# Substitutions in a nanobody against a bacterial thiamine-binding protein domain-containing protein

The target is a thiamine-binding protein domain-containing protein from bacteria.

Target sequence: MMVVAEISAFPIGEGESLSEPVAEVVKIIKESGLNYQIGAMATTVEGEWDQIIELFTRCRNKLIESSNRVYMSLKTDERKTETHGIAHKIKAVEEKI

Starting nanobody, numbered sequentially along the chain: EVQLVESGGGVVQPGGSLRLSCAASGFTFGKYAMYWYRQAAGIERELIAYILALGATTYVDSVKGRFTISRDNSENTMYLQMNSLRAEDTGLYYCARYRGGEGVSYESPEDRYHWGQGTLVTVSS

The two are predicted to dock like this:
């Protein structure tokens, strides 16, 4: 596990219904091969950084095919693999509690 | 149903070259990132390279400049060109694809992939 990301993407100016464009975005995420969780406001995925960025780009490319204006957000939570000699006192203390 | 079959392994002298292939079936190949791992005797599998669905590539430092990953989506095949081979490159070479899915989490890296059977590369002096 490298990056946990939250993806939200939808067109602006498509009227009040967002269900079909959102469904297309969700379909792209489902077909990506990454682990995901659909949420009420956004979809969470996990993967390598470049996989997340490629997925986000595919979502944008799909929406821009049919929309003049697209609103997107990407939030990430990334944690590096620990290595020898890294200052990780907080982790060591948490394991001892 | 997902099947990955590696080929192209063999015995080669140091400094030599080999090209590995991974034939894929049972899924829409062009939608998935694909991975090469290797495993030397007595140690865990290690990632060596991966290629994203749109073709961007990533390599670990130990193979940069010597190995080239590529894919042919029309043939459902991934390749690994290995040049300047060293004794340390000896091992079983596996191709892999993420298993993926909604609401799943795999604790072990080995469990989060579909794996091929491996092809043996031996670099002997």
């Amino acid at each position: 596990m490298m990056v946990v990301a939250e993806i939200s993407a939808f067109p602006i100016g498509e009227g009040e219904s967002l269900s079909e464009p959102v469904a297309e975005v969700v379909k792209i995420i489902k077909e990506s091969g990454l682990n995901y969780q659909i949420g009420a406001m956004a979809t969470t995925v996990e993967g390598e950084w470049d996989q997340i960025i490629e997925l986000f780009t595919r979502c944008r490319n799909k929406l821009i095919e049919s929309s003049n204006r697209v609103y997107m957000s990407l939030k990430t939570d990334e944690r590096k693999t620990e290595t020898h000699g890294i200052a990780h006192k907080i982790k060591a203390v948490e394991e001892k509690i | 149903e997902v099947q990955l079959v590696e080929s192209g392994g063999g015995v080669v002298q140091p400094g030599g070259s080999l090209r590995l292939s991974c034939a894929a079936s049972g899924f829409t190949f062009g939608k998935y990132a694909m991975y090469w791992y290797r495993q030397a005797a007595g140690i865990e599998r290690e990632l060596i390279a991966y290629i994203l669905a749109l073709g961007a590539t990533t390599y670990v430092d130990s193979v940069k400049g010597r190995f080239t990953i590529s894919r042919d989506n029309s043939e459902n095949t991934m390749y690994l060109q290995m040049n300047s081979l060293r004794a340390e490159d000896t091992g079983l070479y596996y191709c892999a694809r993420y298993r993926g899915g909604e609401g799943v989490s795999y604790e072990s890296p080995e469990d989060r992939y579909h794996w091929g059977q491996g092809t043996l590369v031996t670099v002997s002096s």

All structures and binding outcomes here are computational estimates, and none has been measured.

1. Carrying G101S and R112Y in CDR3, the binder is predicted to attach less firmly. In the parent sequence, meaning the best design so far, Gly101 forms backbone hydrogen bonds with target Leu34 and Tyr36, while Arg112 grazes target Met2. The variant cannot be placed reliably on the target, and this pair alone cannot show which substitution is responsible. Neither is kept.

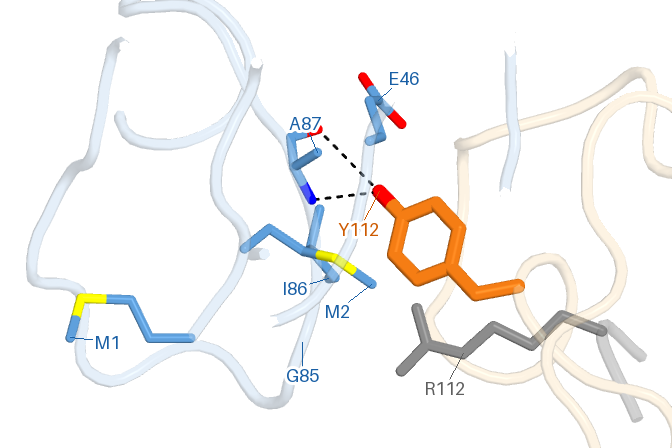
R112Y near target Met1, Met2 and Glu46, with the old side chain gray, the new one orange and target residues blue. The close-ups each come from a single predicted structure, whose polar contacts are dashed; the text counts only contacts that most of the models share.

2. The pair Y35F and Y98F is modelled as binding-neutral. In CDR1, Phe35 lacks the hydroxyl of Tyr35 and trades a hydrogen bond to target Gln51 for packing against target Glu48. In CDR3, Phe98 still rests on target Leu34 and Gln51 and adds Met2 and Gly47. This packing may offset losses elsewhere, including the salt bridge from binder Lys31 to target Glu31. The parent sequence stands.

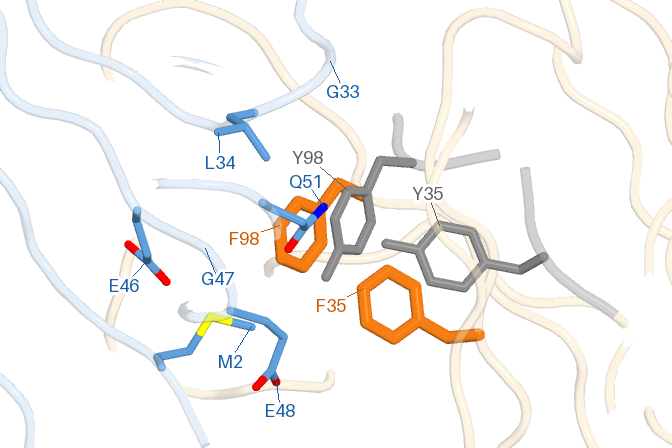
Y35F and Y98F among target Met2, Leu34, Gly47, Glu48 and Gln51.

3. The computed outcome of Y35L with R112V is a less stable complex. Leucine cannot supply the hydrogen bond from binder Tyr35 to target Gln51, and valine removes the length and charge of binder Arg112. Either could matter, but no dependable structure emerges to distinguish them, and both are dropped.

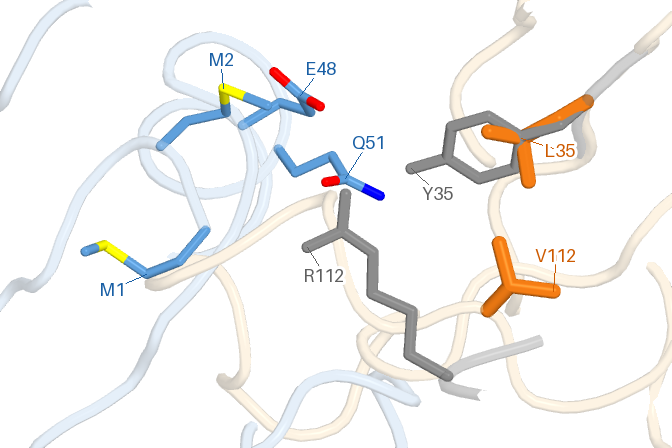
Y35L and R112V overlaid on the parent pose, near target Met2, Glu48 and Gln51.

4. Under E102N and S105I, both in CDR3, the interface is expected to become neither stronger nor weaker. Binder Glu102 lies against Tyr36 and Ile38 on a target strand, and Asn102 keeps the Tyr36 contact while hydrogen bonding to the Ile38 backbone. Binder position 105 makes no consistent contact as serine or isoleucine. Elsewhere, the backbone of binder Ala53 loses its hydrogen bond to target Glu54. The parent sequence is retained.

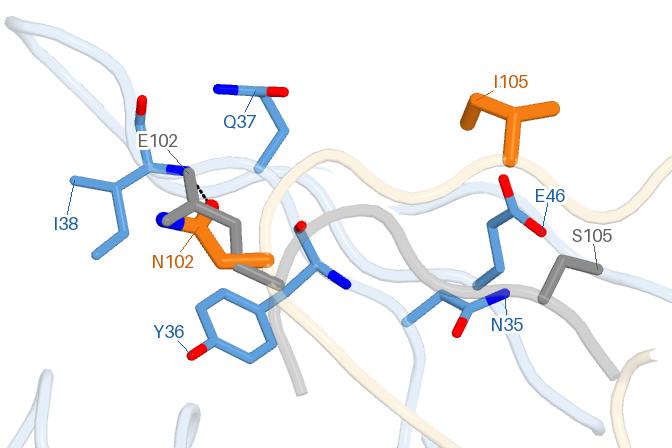
E102N and S105I beside target Asn35, Tyr36, Gln37 and Ile38.

5. In terms of predicted binding, Y98I is a step backward from the parent sequence. Binder Tyr98 leans on target Leu34 and Gln51, whereas the isoleucine variant has no clear placement. A side chain that branches next to the backbone may fit this part of CDR3 poorly, despite being hydrophobic. The substitution is discarded.

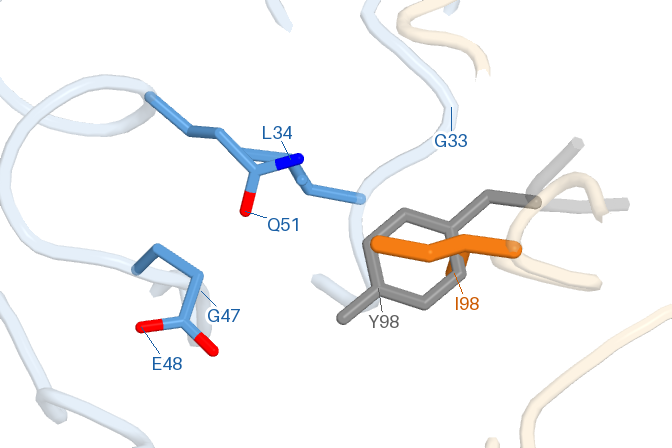
Y98I near target Gly33, Leu34 and Gln51.

6. R112L appears detrimental to binding in the model. Binder Arg112 only brushes target Met2, yet with leucine there the nanobody finds no convincing position on the target. So slight a contact does not explain the result. Arginine stays.

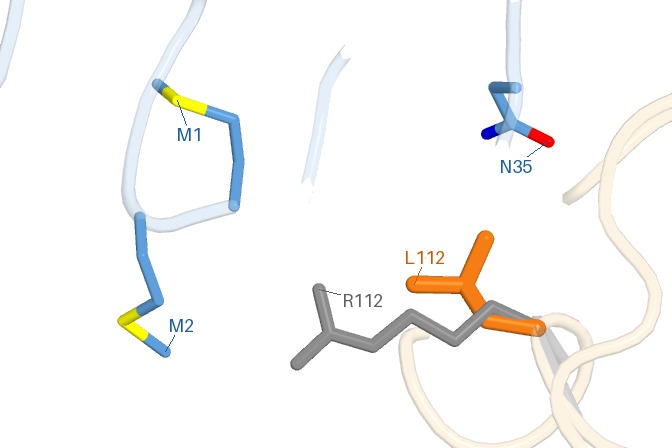
R112L superimposed on the parent pose, near target Met1, Met2 and Asn35.

7. With S105N and R112M, the binder is expected to hold the target less firmly. Binder Ser105 has no regular partner on the target, and Arg112 sits at the fringe of the interface. Methionine preserves much of arginine's length and flexibility without its charge, but the uncertain structure and the second substitution prevent a firm lesson. Neither is carried forward.

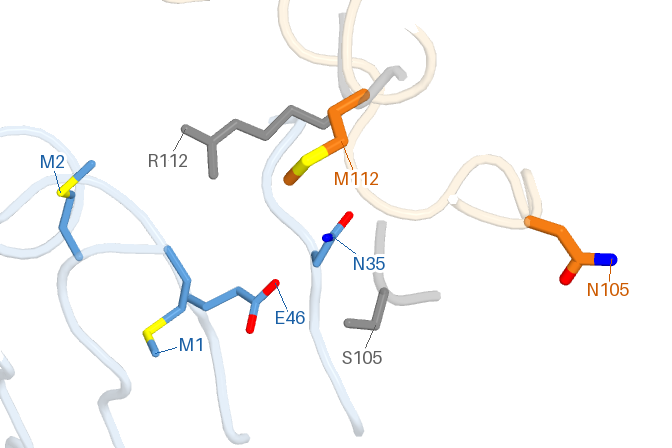
S105N and R112M overlaid on the parent pose, near target Met2, Asn35 and Glu46.

8. L52S is a predicted loss for binding. Leu52, in CDR2, packs against Asp50, Gln51 and Glu54 on a target helix. Although these residues are polar, their side-chain carbons offer a surface that leucine can cover. Serine is probably too small and polar for that job, though its own contacts remain unresolved. Leucine is kept.

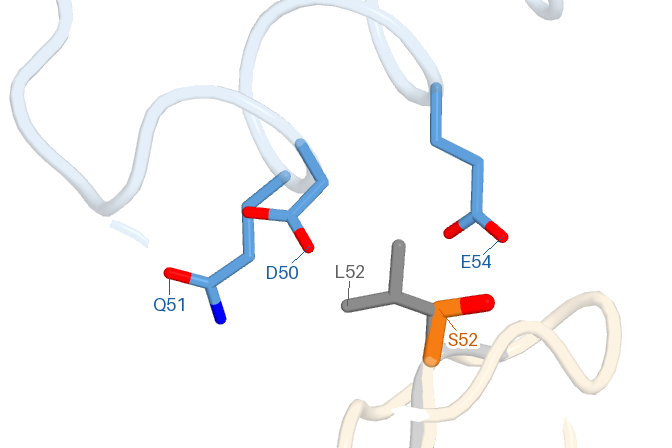
L52S placed on the parent pose, facing target Asp50, Gln51 and Glu54.

9. The modelled outcome of R112Y alone is a destabilized complex. The marginal contact with target Met2 gives way to no trustworthy arrangement, so this substitution can do harm without the G101S that accompanies it in design 1. Every replacement of binder Arg112 so far removes a positive charge and belongs to a poorer design. Arginine may support the shape of CDR3 or contribute electrostatically, but the contacts establish neither. The parent sequence is unchanged.

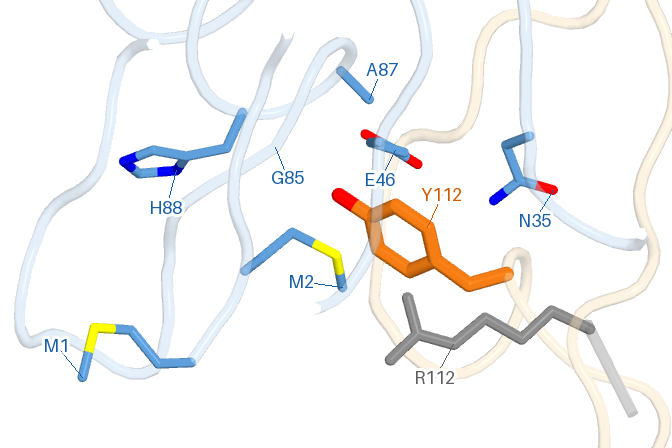
R112Y near target Met1, Met2, Asn35 and Glu46.

10. Under Y35W, the predicted interface is about as strong as before. Binder Trp35 packs against target Glu48 and Gln51 in place of the tyrosine's hydrogen bond, and binder Ala53 loses its backbone bond to target Glu54. Together with designs 2 and 3, this suggests that an aromatic ring matters more here than the hydroxyl. With no clear gain, Tyr35 remains.

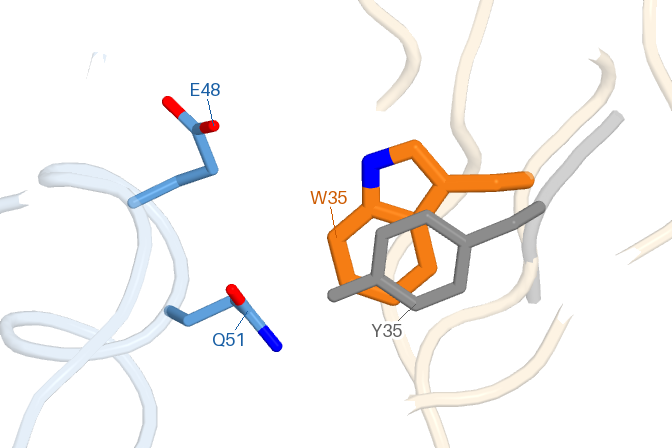
Y35W beside target Glu48 and Gln51.

11. In terms of computed binding, E102N alone is an improvement over the parent sequence. Binder Asn102 preserves the packing against target Tyr36 and Ile38 and adds a hydrogen bond to the Ile38 backbone. An amide can both donate and accept hydrogen bonds, which may suit an exposed strand edge enough to outweigh the lost backbone bond between binder Gly101 and target Leu34. The comparison with design 4 suggests that S105I masks this benefit. E102N enters the parent sequence.

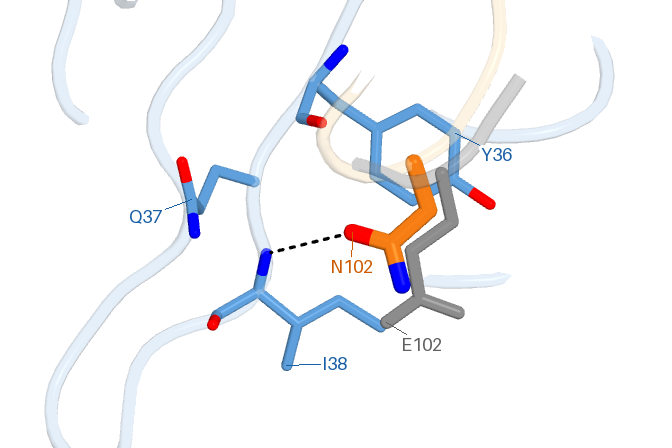
E102N alongside target Tyr36, Gln37 and Ile38.

12. K31N appears beneficial to predicted binding. In CDR1, Lys31 forms a salt bridge with target Glu31 and bonds to target Arg58 through its backbone. Asn31 keeps that backbone bond, and its side chain hydrogen bonds to and packs against both helical residues. A neutral amide plausibly suits this oppositely charged pair better than lysine, which attracts one and repels the other. Elsewhere, binder Tyr98 shifts from target Gln51 to Gly33, while binder Asn102 and Arg112 lose their packing against target Ile38 and Met2, respectively. The parent sequence now carries K31N and E102N.

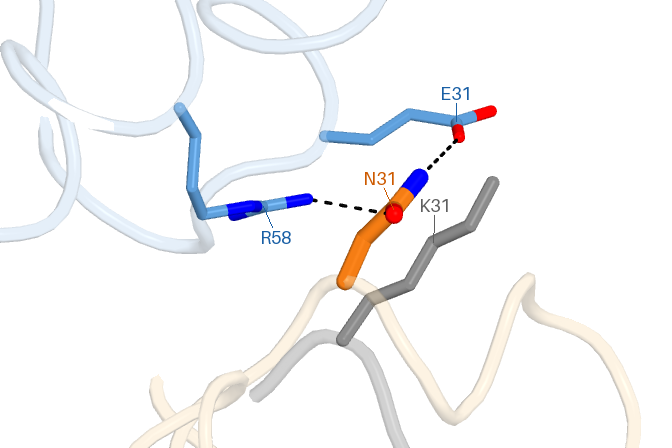
K31N with target Glu31 and Arg58.

13. Carrying Y98G and N102E, the binder is predicted to attach more firmly. Where binder Tyr98 packs against target Gly33 and Leu34, Gly98 only skims Gly33. The restored Glu102 keeps the hydrogen bond to the backbone of target Ile38, adds one to Gln37, and packs along Tyr36, Gln37 and Ile38. Binder Asn31 loses its packing but retains its hydrogen bonds. Because asparagine outperforms glutamate in design 11, the preference at 102 seems to depend on the rest of the binder. Glycine may let CDR3 settle differently along the strand, but neither substitution is isolated in this background. Both enter the parent sequence.

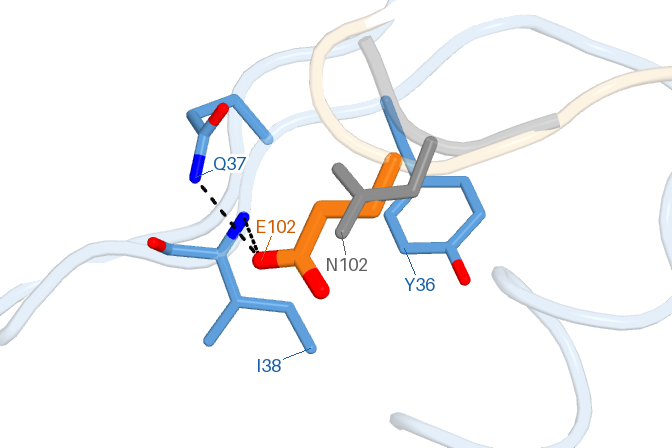
N102E alongside target Tyr36, Gln37 and Ile38.

14. L52Y is a large loss for modelled binding. The fit of binder Leu52 against target Asp50, Gln51 and Glu54 is replaced by no credible docking. A bulky, rigid ring probably crowds the helix, and alongside the serine result this suggests a narrow size preference. The substitution is not kept.

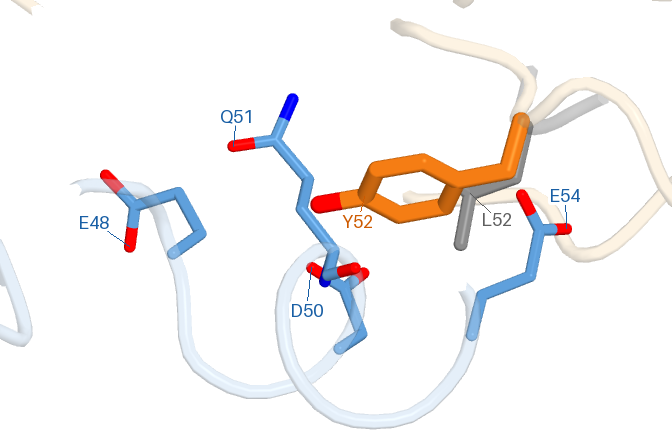
L52Y superimposed on the parent pose, near target Glu48, Asp50, Gln51 and Glu54.

15. The expected outcome of E102R is a much less stable complex. Binder Glu102 engages the target strand from Tyr36 to Ile38, while the arginine variant cannot be positioned with confidence. Since neutral asparagine works here in earlier designs, arginine's length or positive charge is a likelier cause than the mere loss of a negative charge. Glutamate stays.

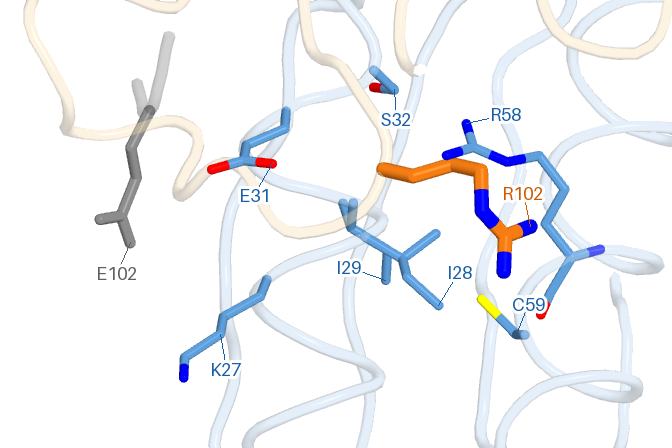
E102R overlaid on the parent pose, with target Lys27, Glu31, Ser32 and Arg58.

16. Under L52F and G103A, the interface is predicted to become far weaker. Phenylalanine puts another ring where binder Leu52 meets the target helix, and alanine adds a methyl group where binder Gly103 pairs with the backbone of target Tyr36. Crowding is plausible at either site, but the variant yields no reliable structure and the two effects cannot be separated. Both are dropped.

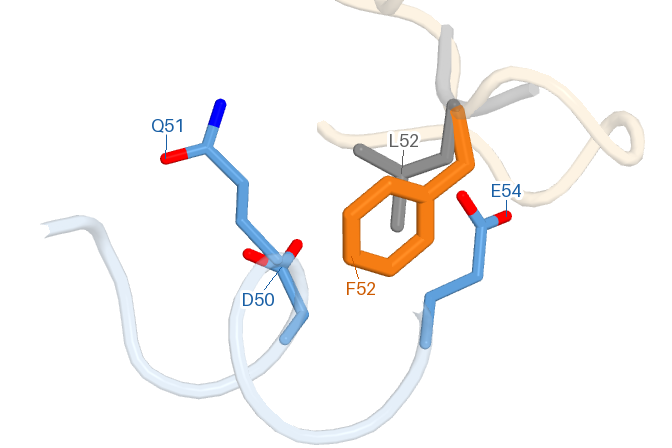
L52F placed on the parent pose, facing target Asp50, Gln51 and Glu54.

The best of the series is design 13, which differs from the start only by K31N and Y98G, since position 102 returns to glutamate. Its predicted binding is far better than that of the start, although confidence in the modelled interface is moderate.

Final sequence: EVQLVESGGGVVQPGGSLRLSCAASGFTFGNYAMYWYRQAAGIERELIAYILALGATTYVDSVKGRFTISRDNSENTMYLQMNSLRAEDTGLYYCARGRGGEGVSYESPEDRYHWGQGTLVTVSS

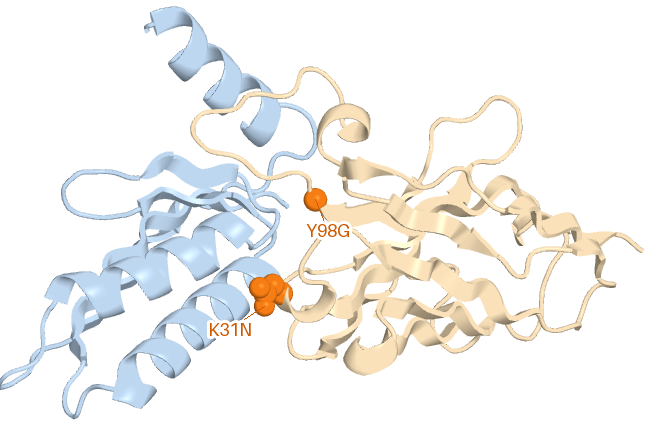
The whole final complex, with the target pale blue, the binder pale orange and the side chains that differ from the start as orange spheres.

The predictions favor a binder that engages both the target's strand and its helical surface. In CDR3, Gly100 pairs with the backbone of target Gly33, Gly101 and Gly103 pair with that of target Tyr36, and Val104 and Tyr106 cover target Asn35. Binder position 102 does best with a polar side chain that bonds to the backbone of target Ile38: asparagine alongside Tyr98, or glutamate alongside Gly98 in the best design.

On the helical surface, the predictions favor a neutral amide at binder position 31 to bridge target Glu31 and Arg58, an aromatic ring at binder position 35, and a medium-sized aliphatic side chain, leucine, at 52. Around that leucine, binder Tyr50 and Thr58 hydrogen bond to target Asp50, and the backbones of binder Ala53 and Leu54 bond to target Glu54. The models disfavor serine or a bulky ring at binder position 52, isoleucine at 98 and arginine at 102, and they give no support for enlarging Gly101 or Gly103, each changed only as part of a pair. They also favor keeping binder Arg112, despite how little it contacts the target.